# Refining a minibinder against RNA polymerase subunit sigma-24

The target, RNA polymerase subunit sigma-24 from Planctomycetota: MKVARERDRRAWMSDIVDRYEGPLVRYAARITGDLHLAGDVVQETFLRLCRKEERDEEDHIAEWLFTVCRNRAIDALRRGKYRRSLNGAEPPETAVSSPDTIGKREEEDRMVKELEQLPKPQQEVLRLKFQEGLSYREIGRITGNSVTNVGFLIHTGLKRLRERLAGADLTPST

The starting design, a minibinder of 64 residues: MEDFTDEEALGLLLAAFFQSGNEDAREAYRAYSRYFRGEISSEELRAEAQRVLERNPQYRWLLR

The predicted pose of the binder on its target:
């Protein structure tokens, strides 16, 4: 009895980790600016999921994971700033926002660069919507925004991206 | 029916770009880039988005 229930729990948890670890790490890294710290945040998120133990929340598991992950990432960033302030240390130089590209496609590199230059709230909702596949309602709950404001941020972000890419078509590779 | 707004078409192509690693994602990225450079029309953009959606029915949630 207990062994069978523990195996079912472990299989379920393993599936959740397989599905969400990558998405959560990249999301947390956008907040913290530090892949090592992002890994710690995501580990904490999954530990909290283990303590939660309720399967009847499966319909909202993505929303819950991203909410916890976001909150832990912000808290970890604030603790990191406090430590650096006490030590006078500079922030880490690691470029988390730009994945290692083989440098194959200048167009792809330009899209990434333009996305990274958007205001942070617009970047966040665009990635949650189009990279992570979350609904406006879920994004609103994760980020603490109204559904209307999520829609405004997405619309504004896409419009700004269009304008920047159209305005820069004179210099695609230079 | 294929009555995507330009914003909806761009959203579908952006989703395909984020999930790169297949040919549909690369084609979607090229269409996205060419549209912003003025090399293809809104109609051509929507045709590409329709192809992406047909090959990737899981993206239908973007249209809600």
């Amino acid at each position: 009895m207990k062994v069978a229930r523990e195996r079912d729990r472990r299989a379920w948890m393993s599936d959740i980790v397989d599905r969400y670890e990558g998405p959560l790490v990249r999301y947390a890294a956008r907040i913290t600016g530090d892949l090592h710290l992002a890994g710690d945040v995501v580990q904490e998120t999954f530990l909290r999921l283990c303590r939660k133990e309720e399967r009847d929340e499966e319909d909202h598991i993505a929303e819950w994971l991203f909410t916890v992950c976001r909150n832990r990432a912000i808290d970890a960033l604030r603790r990191g700033k406090y430590r650096r302030s006490l030590n006078g240390a500079e922030p880490p130089e690691t470029a988390v926002s730009s994945p290692d590209t083989i440098g194959k496609r200048e167009e792809e590199d330009r899209m990434v660069k333009e996305l990274e230059q958007l205001p942070k709230p617009q970047q966040e909702v665009l990635r949650l919507k189009f990279q992570e596949g979350l609904s406006y309602r879920e994004i609103g709950r994760i980020t603490g925004n109204s559904v209307t404001n999520v829609g405004f941020l997405i619309h504004t972000g896409l419009k700004r991206l269009r304008e920047r890419l159209a305005g820069a078509d004179l210099t695609p590779s230079t | 029916m294929e009555d995507f707004t330009d914003e909806e078409a761009l959203g579908l192509l952006l989703a395909a770009f984020f999930q790169s690693g297949n040919e549909d994602a690369r084609e979607a990225y090229r269409a996205y880039s060419r549209y912003f450079r003025g090399e293809i029309s809104s109609e051509e953009l929507r045709a590409e988005a329709q192809r992406v959606l047909e090959r990737n029915p899981q993206y239908r949630w973007l249209l809600r």

The site is largely helical. Target residues M111, V112, L115 and F130 offer a nonpolar surface that extends toward L158, L161 and L165. Around it lie the acidic E107 and E108, the basic R110, R127 and R162, and the polar Q131. Throughout, residues numbered 100 or above belong to the target, and those up to 64 to the binder.

At the start, the binder's first helix sets L14, A15 and F18 against F130, and F17 against M111. The second helix contributes Y29, Y32 and F36, and the fourth W61 and L62. Each step alters the working design, meaning the best so far, and is judged against it. All structures and outcomes here are computed rather than measured, so real binding may differ.

## Step 1: L14Y+W61E

L14Y+W61E is predicted to be harmful, and the starting design stays. L14 normally rests on target F130, and W61 lies against K129 and G133. The variant cannot be placed reliably on the target, so its contacts are unknown. A tyrosine may crowd the leucine's space, while glutamate gives up a broad aromatic face.

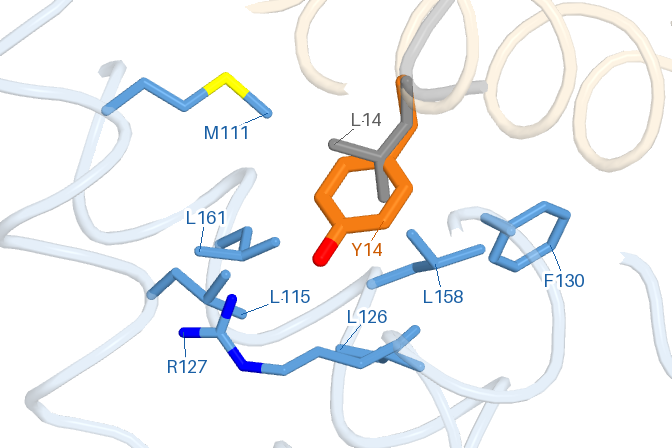
Close-up of L14Y near target L115, F130 and L158, with the old side chain gray, the new one orange and target residues blue. In every panel, a dashed line is a polar contact in that particular model; the discussion ignores those that don't recur across predictions.

## Step 2: A15V+F17N+F36M

A15V+F17N+F36M gives a poorer predicted binder and is dropped. In the working design, A15 meets F130, F17 covers E108, M111 and V112, and F36 leans on R162 and L165. No dependable arrangement emerges after the changes. Putting a polar amide against M111 is a plausible cost, although any of the three could be responsible.

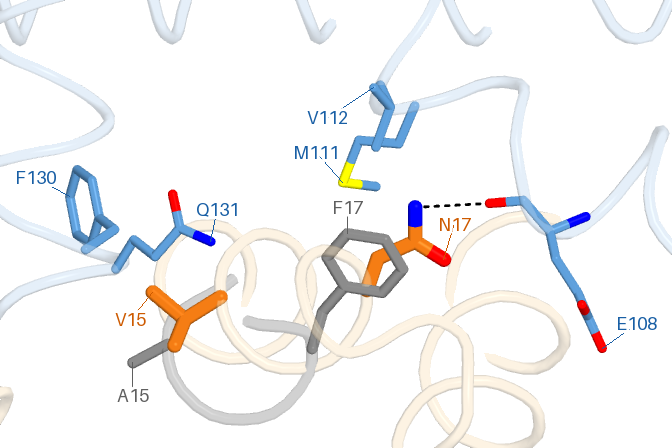
F17N and A15V with target E108, M111, V112 and F130.

## Step 3: Y29A+W61Y

With Y29A+W61Y, the design is a far better predicted binder, and both changes are carried forward. On helix 2, alanine loses the hydrogen bond from Y29 to the E107 backbone but still touches E107, E108 and M111. On helix 4, Y61 keeps the G133 contact and trades packing on K129 for a hydrogen bond to the F130 backbone. The backbone of F18 also gains a hydrogen bond to Q131.

A small residue at 29 may let the helices settle together, and the tyrosine hydroxyl suits exposed backbone. Since the changes arrive together, neither can claim the gain alone.

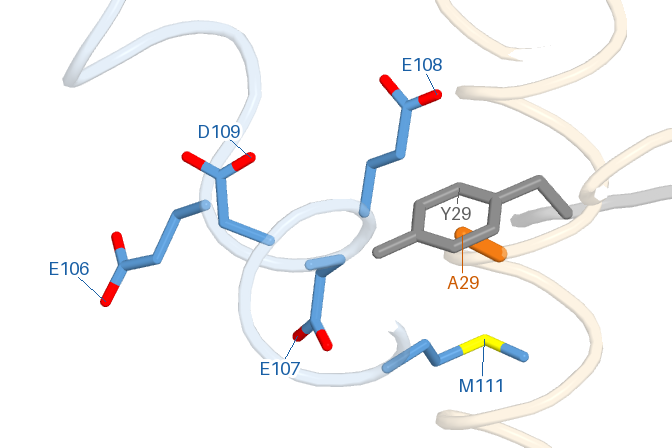
Y29A beside target E107, E108 and M111.

## Step 4: E7K+L14A+A29I

The combination E7K+L14A+A29I is predicted to be very harmful and is set aside. E7 has no lasting target contact in the working design, whereas L14 touches F130 and A29 sits against E107, E108 and M111. The variant's placement is uncertain. Alanine may leave a hollow at 14, and a branched isoleucine may be too bulky at 29.

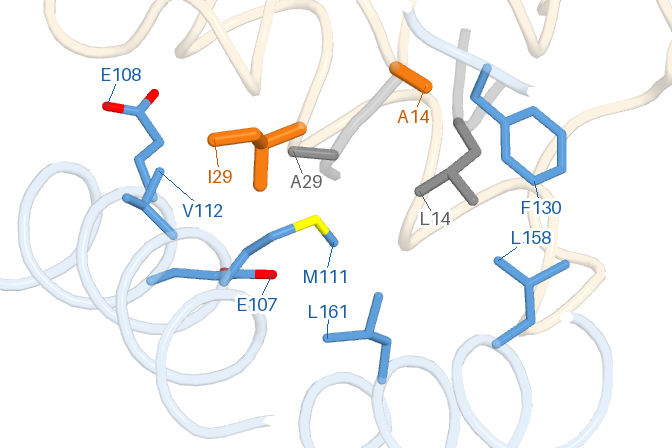
A29I and L14A with target E107, E108, M111 and F130.

## Step 5: F17I+A29E+Y61S

F17I+A29E+Y61S makes a poorer predicted binder, so the working design stands. I17 retains only M111, and S61 merely grazes G133, without the tyrosine's hydrogen bond. E29 bonds to the backbone of R110 and M111 but brings its negative charge close to D109.

The binder shifts, gaining some packing through L14 and F18 while losing the contacts of F18 with R127 and Y32 with L161, and a salt bridge from R37 to E107. The new contacts apparently fail to repay these losses and the charge repulsion.

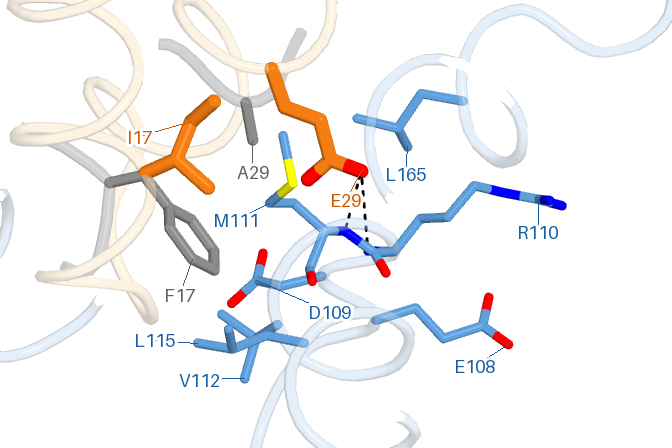
A29E and F17I among target D109, R110, M111 and V112.

## Step 6: F18Y+S33I

F18Y+S33I is predicted to be helpful and enters the working design. Y18 preserves the ring's contacts with L115, R127, F130 and Q131, along with the backbone hydrogen bond. On helix 2, S33 had a hydrogen bond to E107; I33 instead lies against E107, R110, M111 and L165. Binder Q19 gains a hydrogen bond to the F130 backbone.

Even charged side chains have hydrocarbon stems that an isoleucine can cover. This wider packing may explain the gain, though its effect is not separated from that of F18Y.

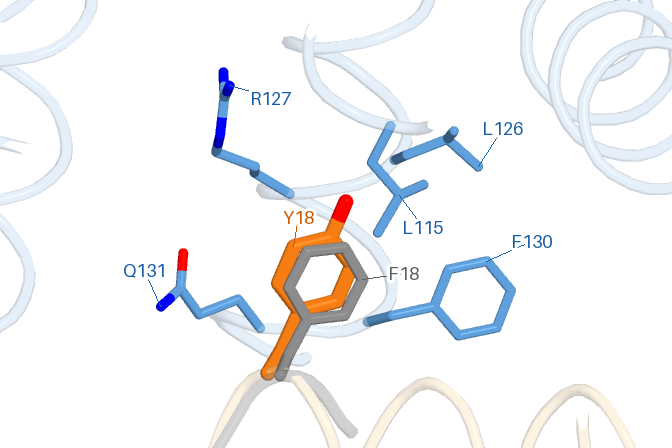
F18Y with target L115, R127, F130 and Q131.

## Step 7: D6E+Y61F+R64Q

D6E+Y61F+R64Q is predicted to be harmless but brings no gain, and it is not kept. E6 only brushes R162, and position 64 has no stable partner before or after. F61 still meets G133 but lacks the hydroxyl, which in the working design now bonds to the K129 backbone. Q19 loses its bond to F130 and its packing on Q131. These interactions seem dispensable in this setting.

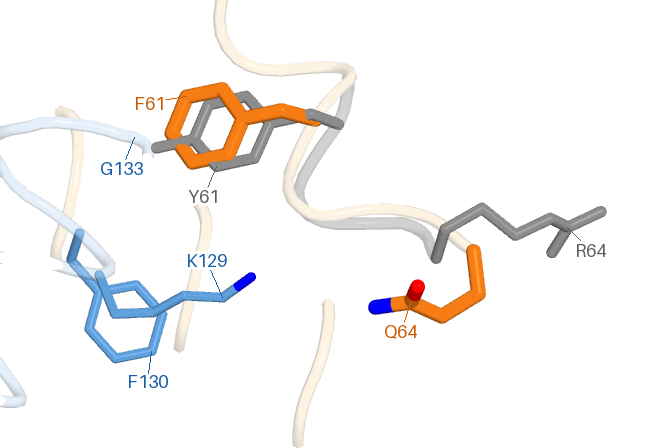
Y61F and R64Q, shown with target K129, F130 and G133.

## Step 8: R30E+Y32L

A much poorer predicted binder results from R30E+Y32L, which is discarded. Y32 spans M111, L161 and L165, while the shorter leucine reaches only M111. Neither residue at 30 holds a target contact. Lost packing is the visible cost, and reversing a charge near the target's acidic stretch may add a longer-range penalty.

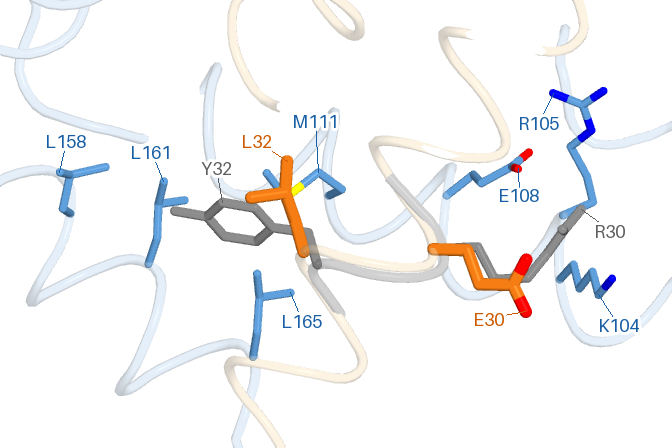
Y32L and R30E with target E108, M111, L161 and L165.

## Step 9: F17W+Y18L

F17W+Y18L is predicted to be strongly harmful and is not adopted. Beforehand, F17 covers M111, V112 and L115, and Y18 fits among L115, R127, F130 and Q131. Afterward, the complex has no well-defined geometry. Tryptophan may be too large at 17, or leucine may be unable to replace the flat ring at 18.

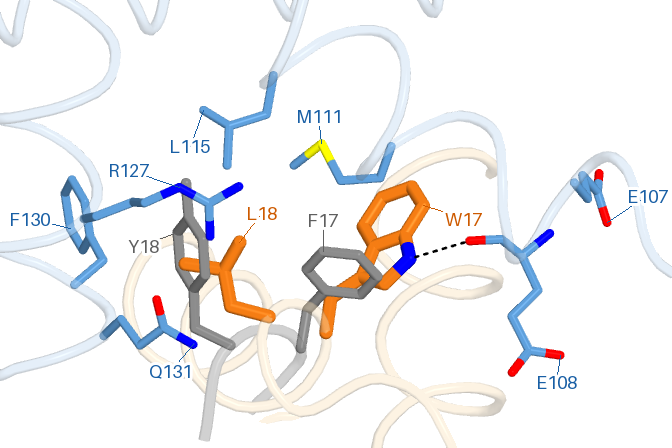
Y18L and F17W near target M111, L115, R127 and F130.

## Step 10: M1P+Y32L

The M1P+Y32L variant is a poorer predicted binder, leaving the working design unchanged. L32 again loses L161 and L165. F36 picks up L161 and R37 bonds to the L165 backbone, while I33 loses R110. Position 1 makes no steady contact in either form, so the missing ring at 32 is the likelier cause.

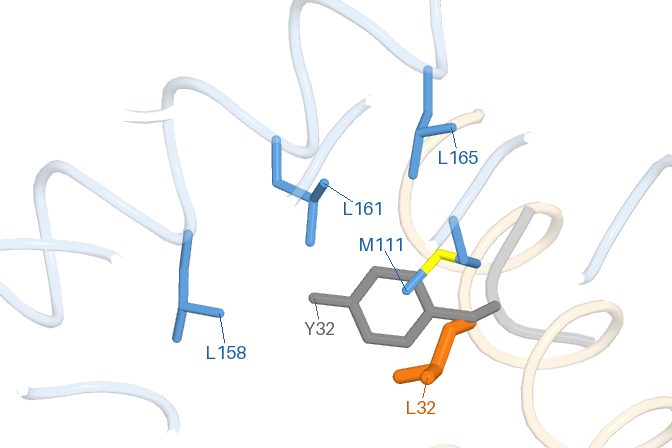
Y32L with target M111, L158, L161 and L165.

## Step 11: G11K+F17N+R26V

G11K+F17N+R26V is predicted to do considerable harm and is dropped. G11 lies just within reach of F130, F17 covers nonpolar surface, and R26 forms a salt bridge with E108 despite the nearby positive R105. The variant finds no convincing position. Crowding at 11, polarity at 17 and loss of the salt bridge are all possible reasons.

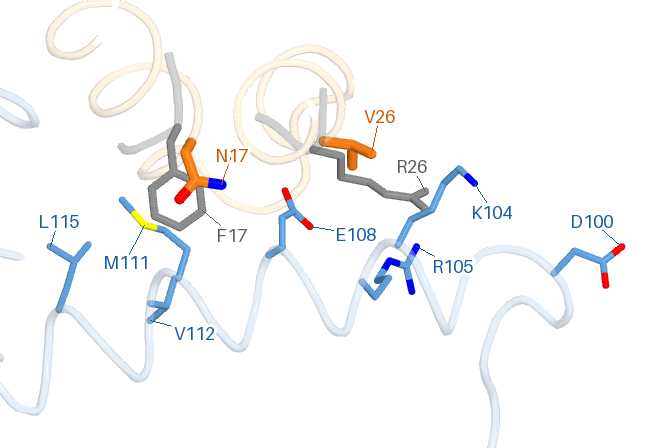
F17N and R26V with target R105, E108, M111 and L115.

## Step 12: L14R+A29L+R30G

L14R+A29L+R30G yields a far poorer predicted binder and is rejected. The working design has L14 on F130 and A29 on M111, with R30 free of the target; the variant's contacts cannot be trusted. Arginine would bring charge to a nonpolar patch, leucine could overfill the alanine's space, and glycine tends to weaken a helix.

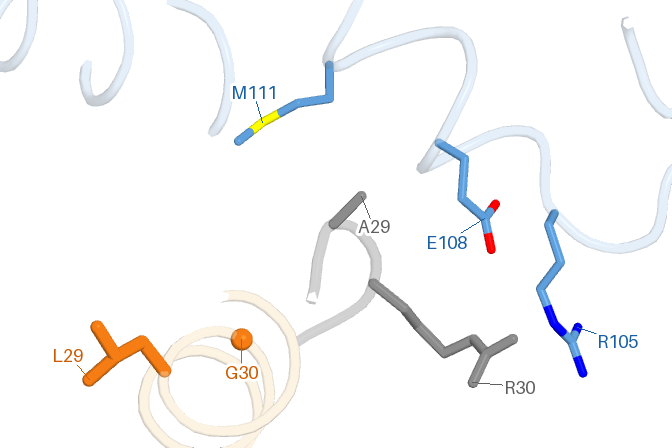
A29L and R30G, with the variant laid onto the earlier design's pose, near target R105, E108 and M111.

## Step 13: L14I+R26W

The pair L14I+R26W is predicted to be very harmful, and the working design stays. No reliable complex remains to show what becomes of the contacts of L14 with F130 and R26 with E108. Tryptophan cannot form the salt bridge. Isoleucine matches leucine in size but branches nearer the backbone, so it too may fit badly.

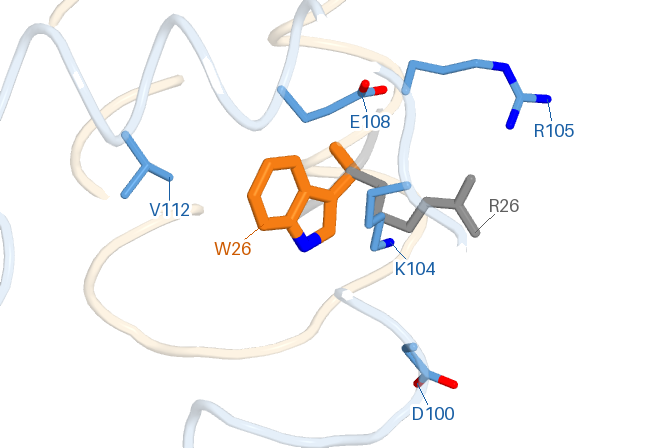
R26W beside target K104, R105 and E108.

## Step 14: F17R+Q58E

F17R+Q58E produces a much poorer predicted binder and is set aside. Q58, on helix 4, has no regular target partner, while F17 faces M111, V112 and L115. Although the variant's position is unresolved, the cost of burying arginine against these nonpolar residues is a reasonable explanation.

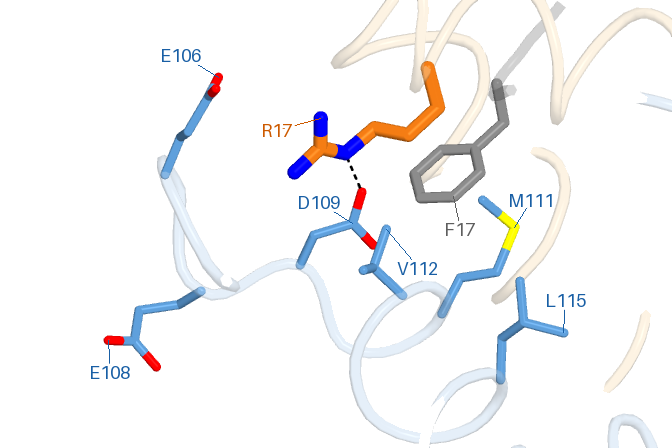
F17R with target E108, M111, V112 and L115.

## Step 15: A15S+I33M

A15S+I33M is predicted to be highly harmful and is not kept. Where A15 scarcely reaches F130, S15 presses against it and bonds to its backbone. M33 retains E107, R110 and L165 but loses M111. A flexible methionine may fill this space less well, but the contacts do not readily explain so large a decline.

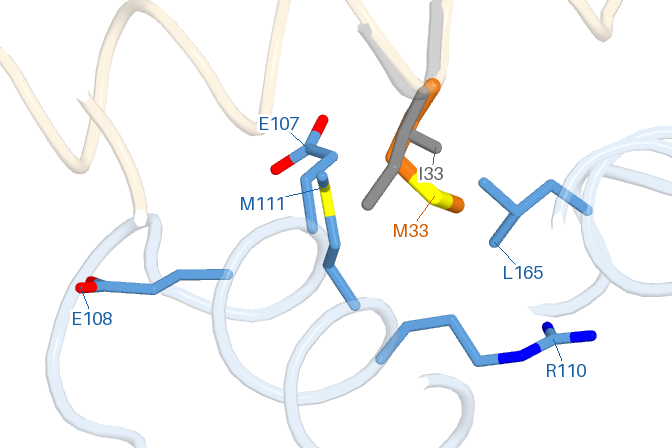
I33M among target E107, R110, M111 and L165.

## Step 16: F17V+Y32L

With F17V+Y32L, the design is a poorer predicted binder, and the pair is dropped. Both new side chains touch only M111, so position 17 gives up V112 and L115, and position 32 gives up L161 and L165. Q19 loses its interactions with F130 and Q131, while R37 gains A166. The decline resembles that of step 10, suggesting that Y32L could account for it.

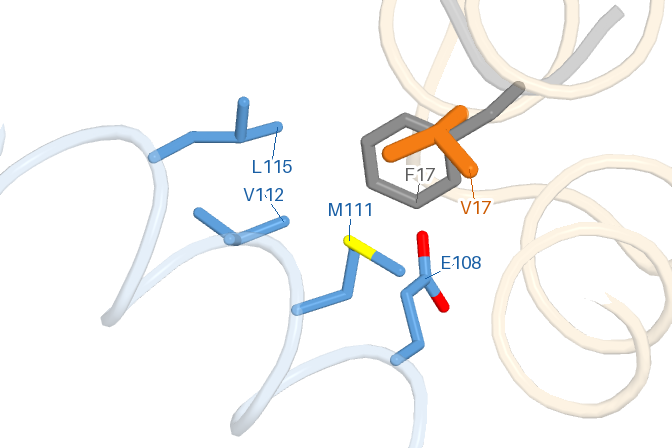
F17V with target E108, M111, V112 and L115.

## Step 17: L14V+A15L+F17T

L14V+A15L+F17T is predicted to be severely harmful, so the working design stands. All three positions lie on helix 1, with 14 and 15 facing F130 and 17 facing M111, V112 and L115. The variant has no clear docking arrangement. Shifting bulk from 14 to 15 may spoil the fit around F130, and threonine brings a hydroxyl to a nonpolar surface.

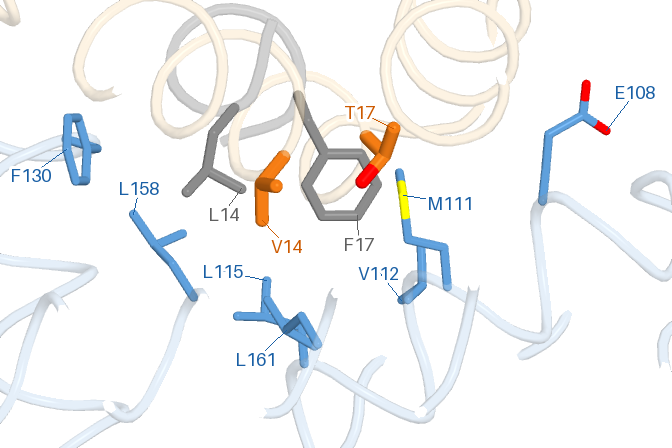
F17T and L14V near target M111, L115 and F130.

## Step 18: E2P+F17V+L62V

E2P+F17V+L62V is predicted to be helpful, and all three changes are kept. V17 touches only M111, V62 withdraws from F130, and position 2 stays out of the interface. Q19 loses its bond to F130 and its packing on Q131. In return, L14 reaches L115, Y18 reaches L126, and Y61 settles on F130.

The smaller side chains may allow their neighbours to seat more closely, though no single change is isolated. F17V appears in both this gain and the loss in step 16, which further implicates Y32L there.

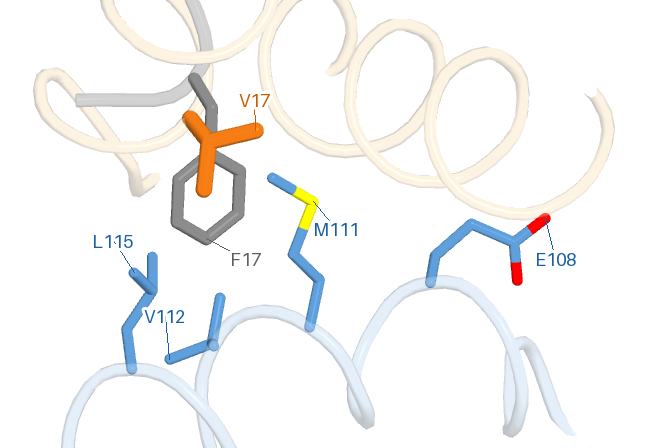
F17V beside target M111, V112 and L115.

## The final design and what the target favors

The best design is that of step 18: MPDFTDEEALGLLLAAVYQSGNEDAREAARAYIRYFRGEISSEELRAEAQRVLERNPQYRYVLR

It carries E2P+F17V+F18Y+Y29A+S33I+W61Y+L62V and is a far better predicted binder than the start, with a confidently modelled interface.

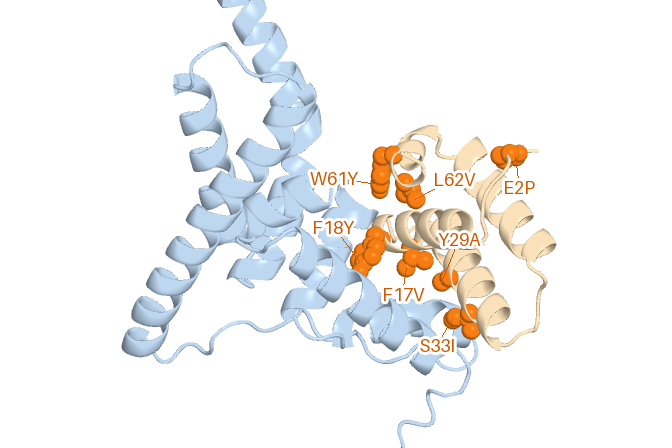
The whole final complex, with the target pale blue, the binder pale orange and side chains that differ from the start as orange spheres.

On helix 1, the predictions favor leucine at 14 against L115 and F130, and an aromatic ring at 18 among L115, L126, R127, F130 and Q131. Position 17 suits a nonpolar residue on M111, and valine can be enough. On helix 4, they favor an aromatic residue at 61 beside G133; tyrosine adds backbone hydrogen bonds, though phenylalanine appears tolerated.

On helix 2, they favor a small alanine at 29, a tyrosine at 32 bridging M111, L161 and L165, and isoleucine at 33 between E107 and L165. R26 near E108 and F36 on R162 complete the rim.

Because the changes come in groups, the warnings are inferences. The predictions argue against replacing L14, placing polar or charged residues at 17, adding bulk or negative charge at 29, and trading the rings at 18 or 32 for leucine. Overall, they favor close nonpolar packing around M111 and F130, with large side chains only where there is room for them.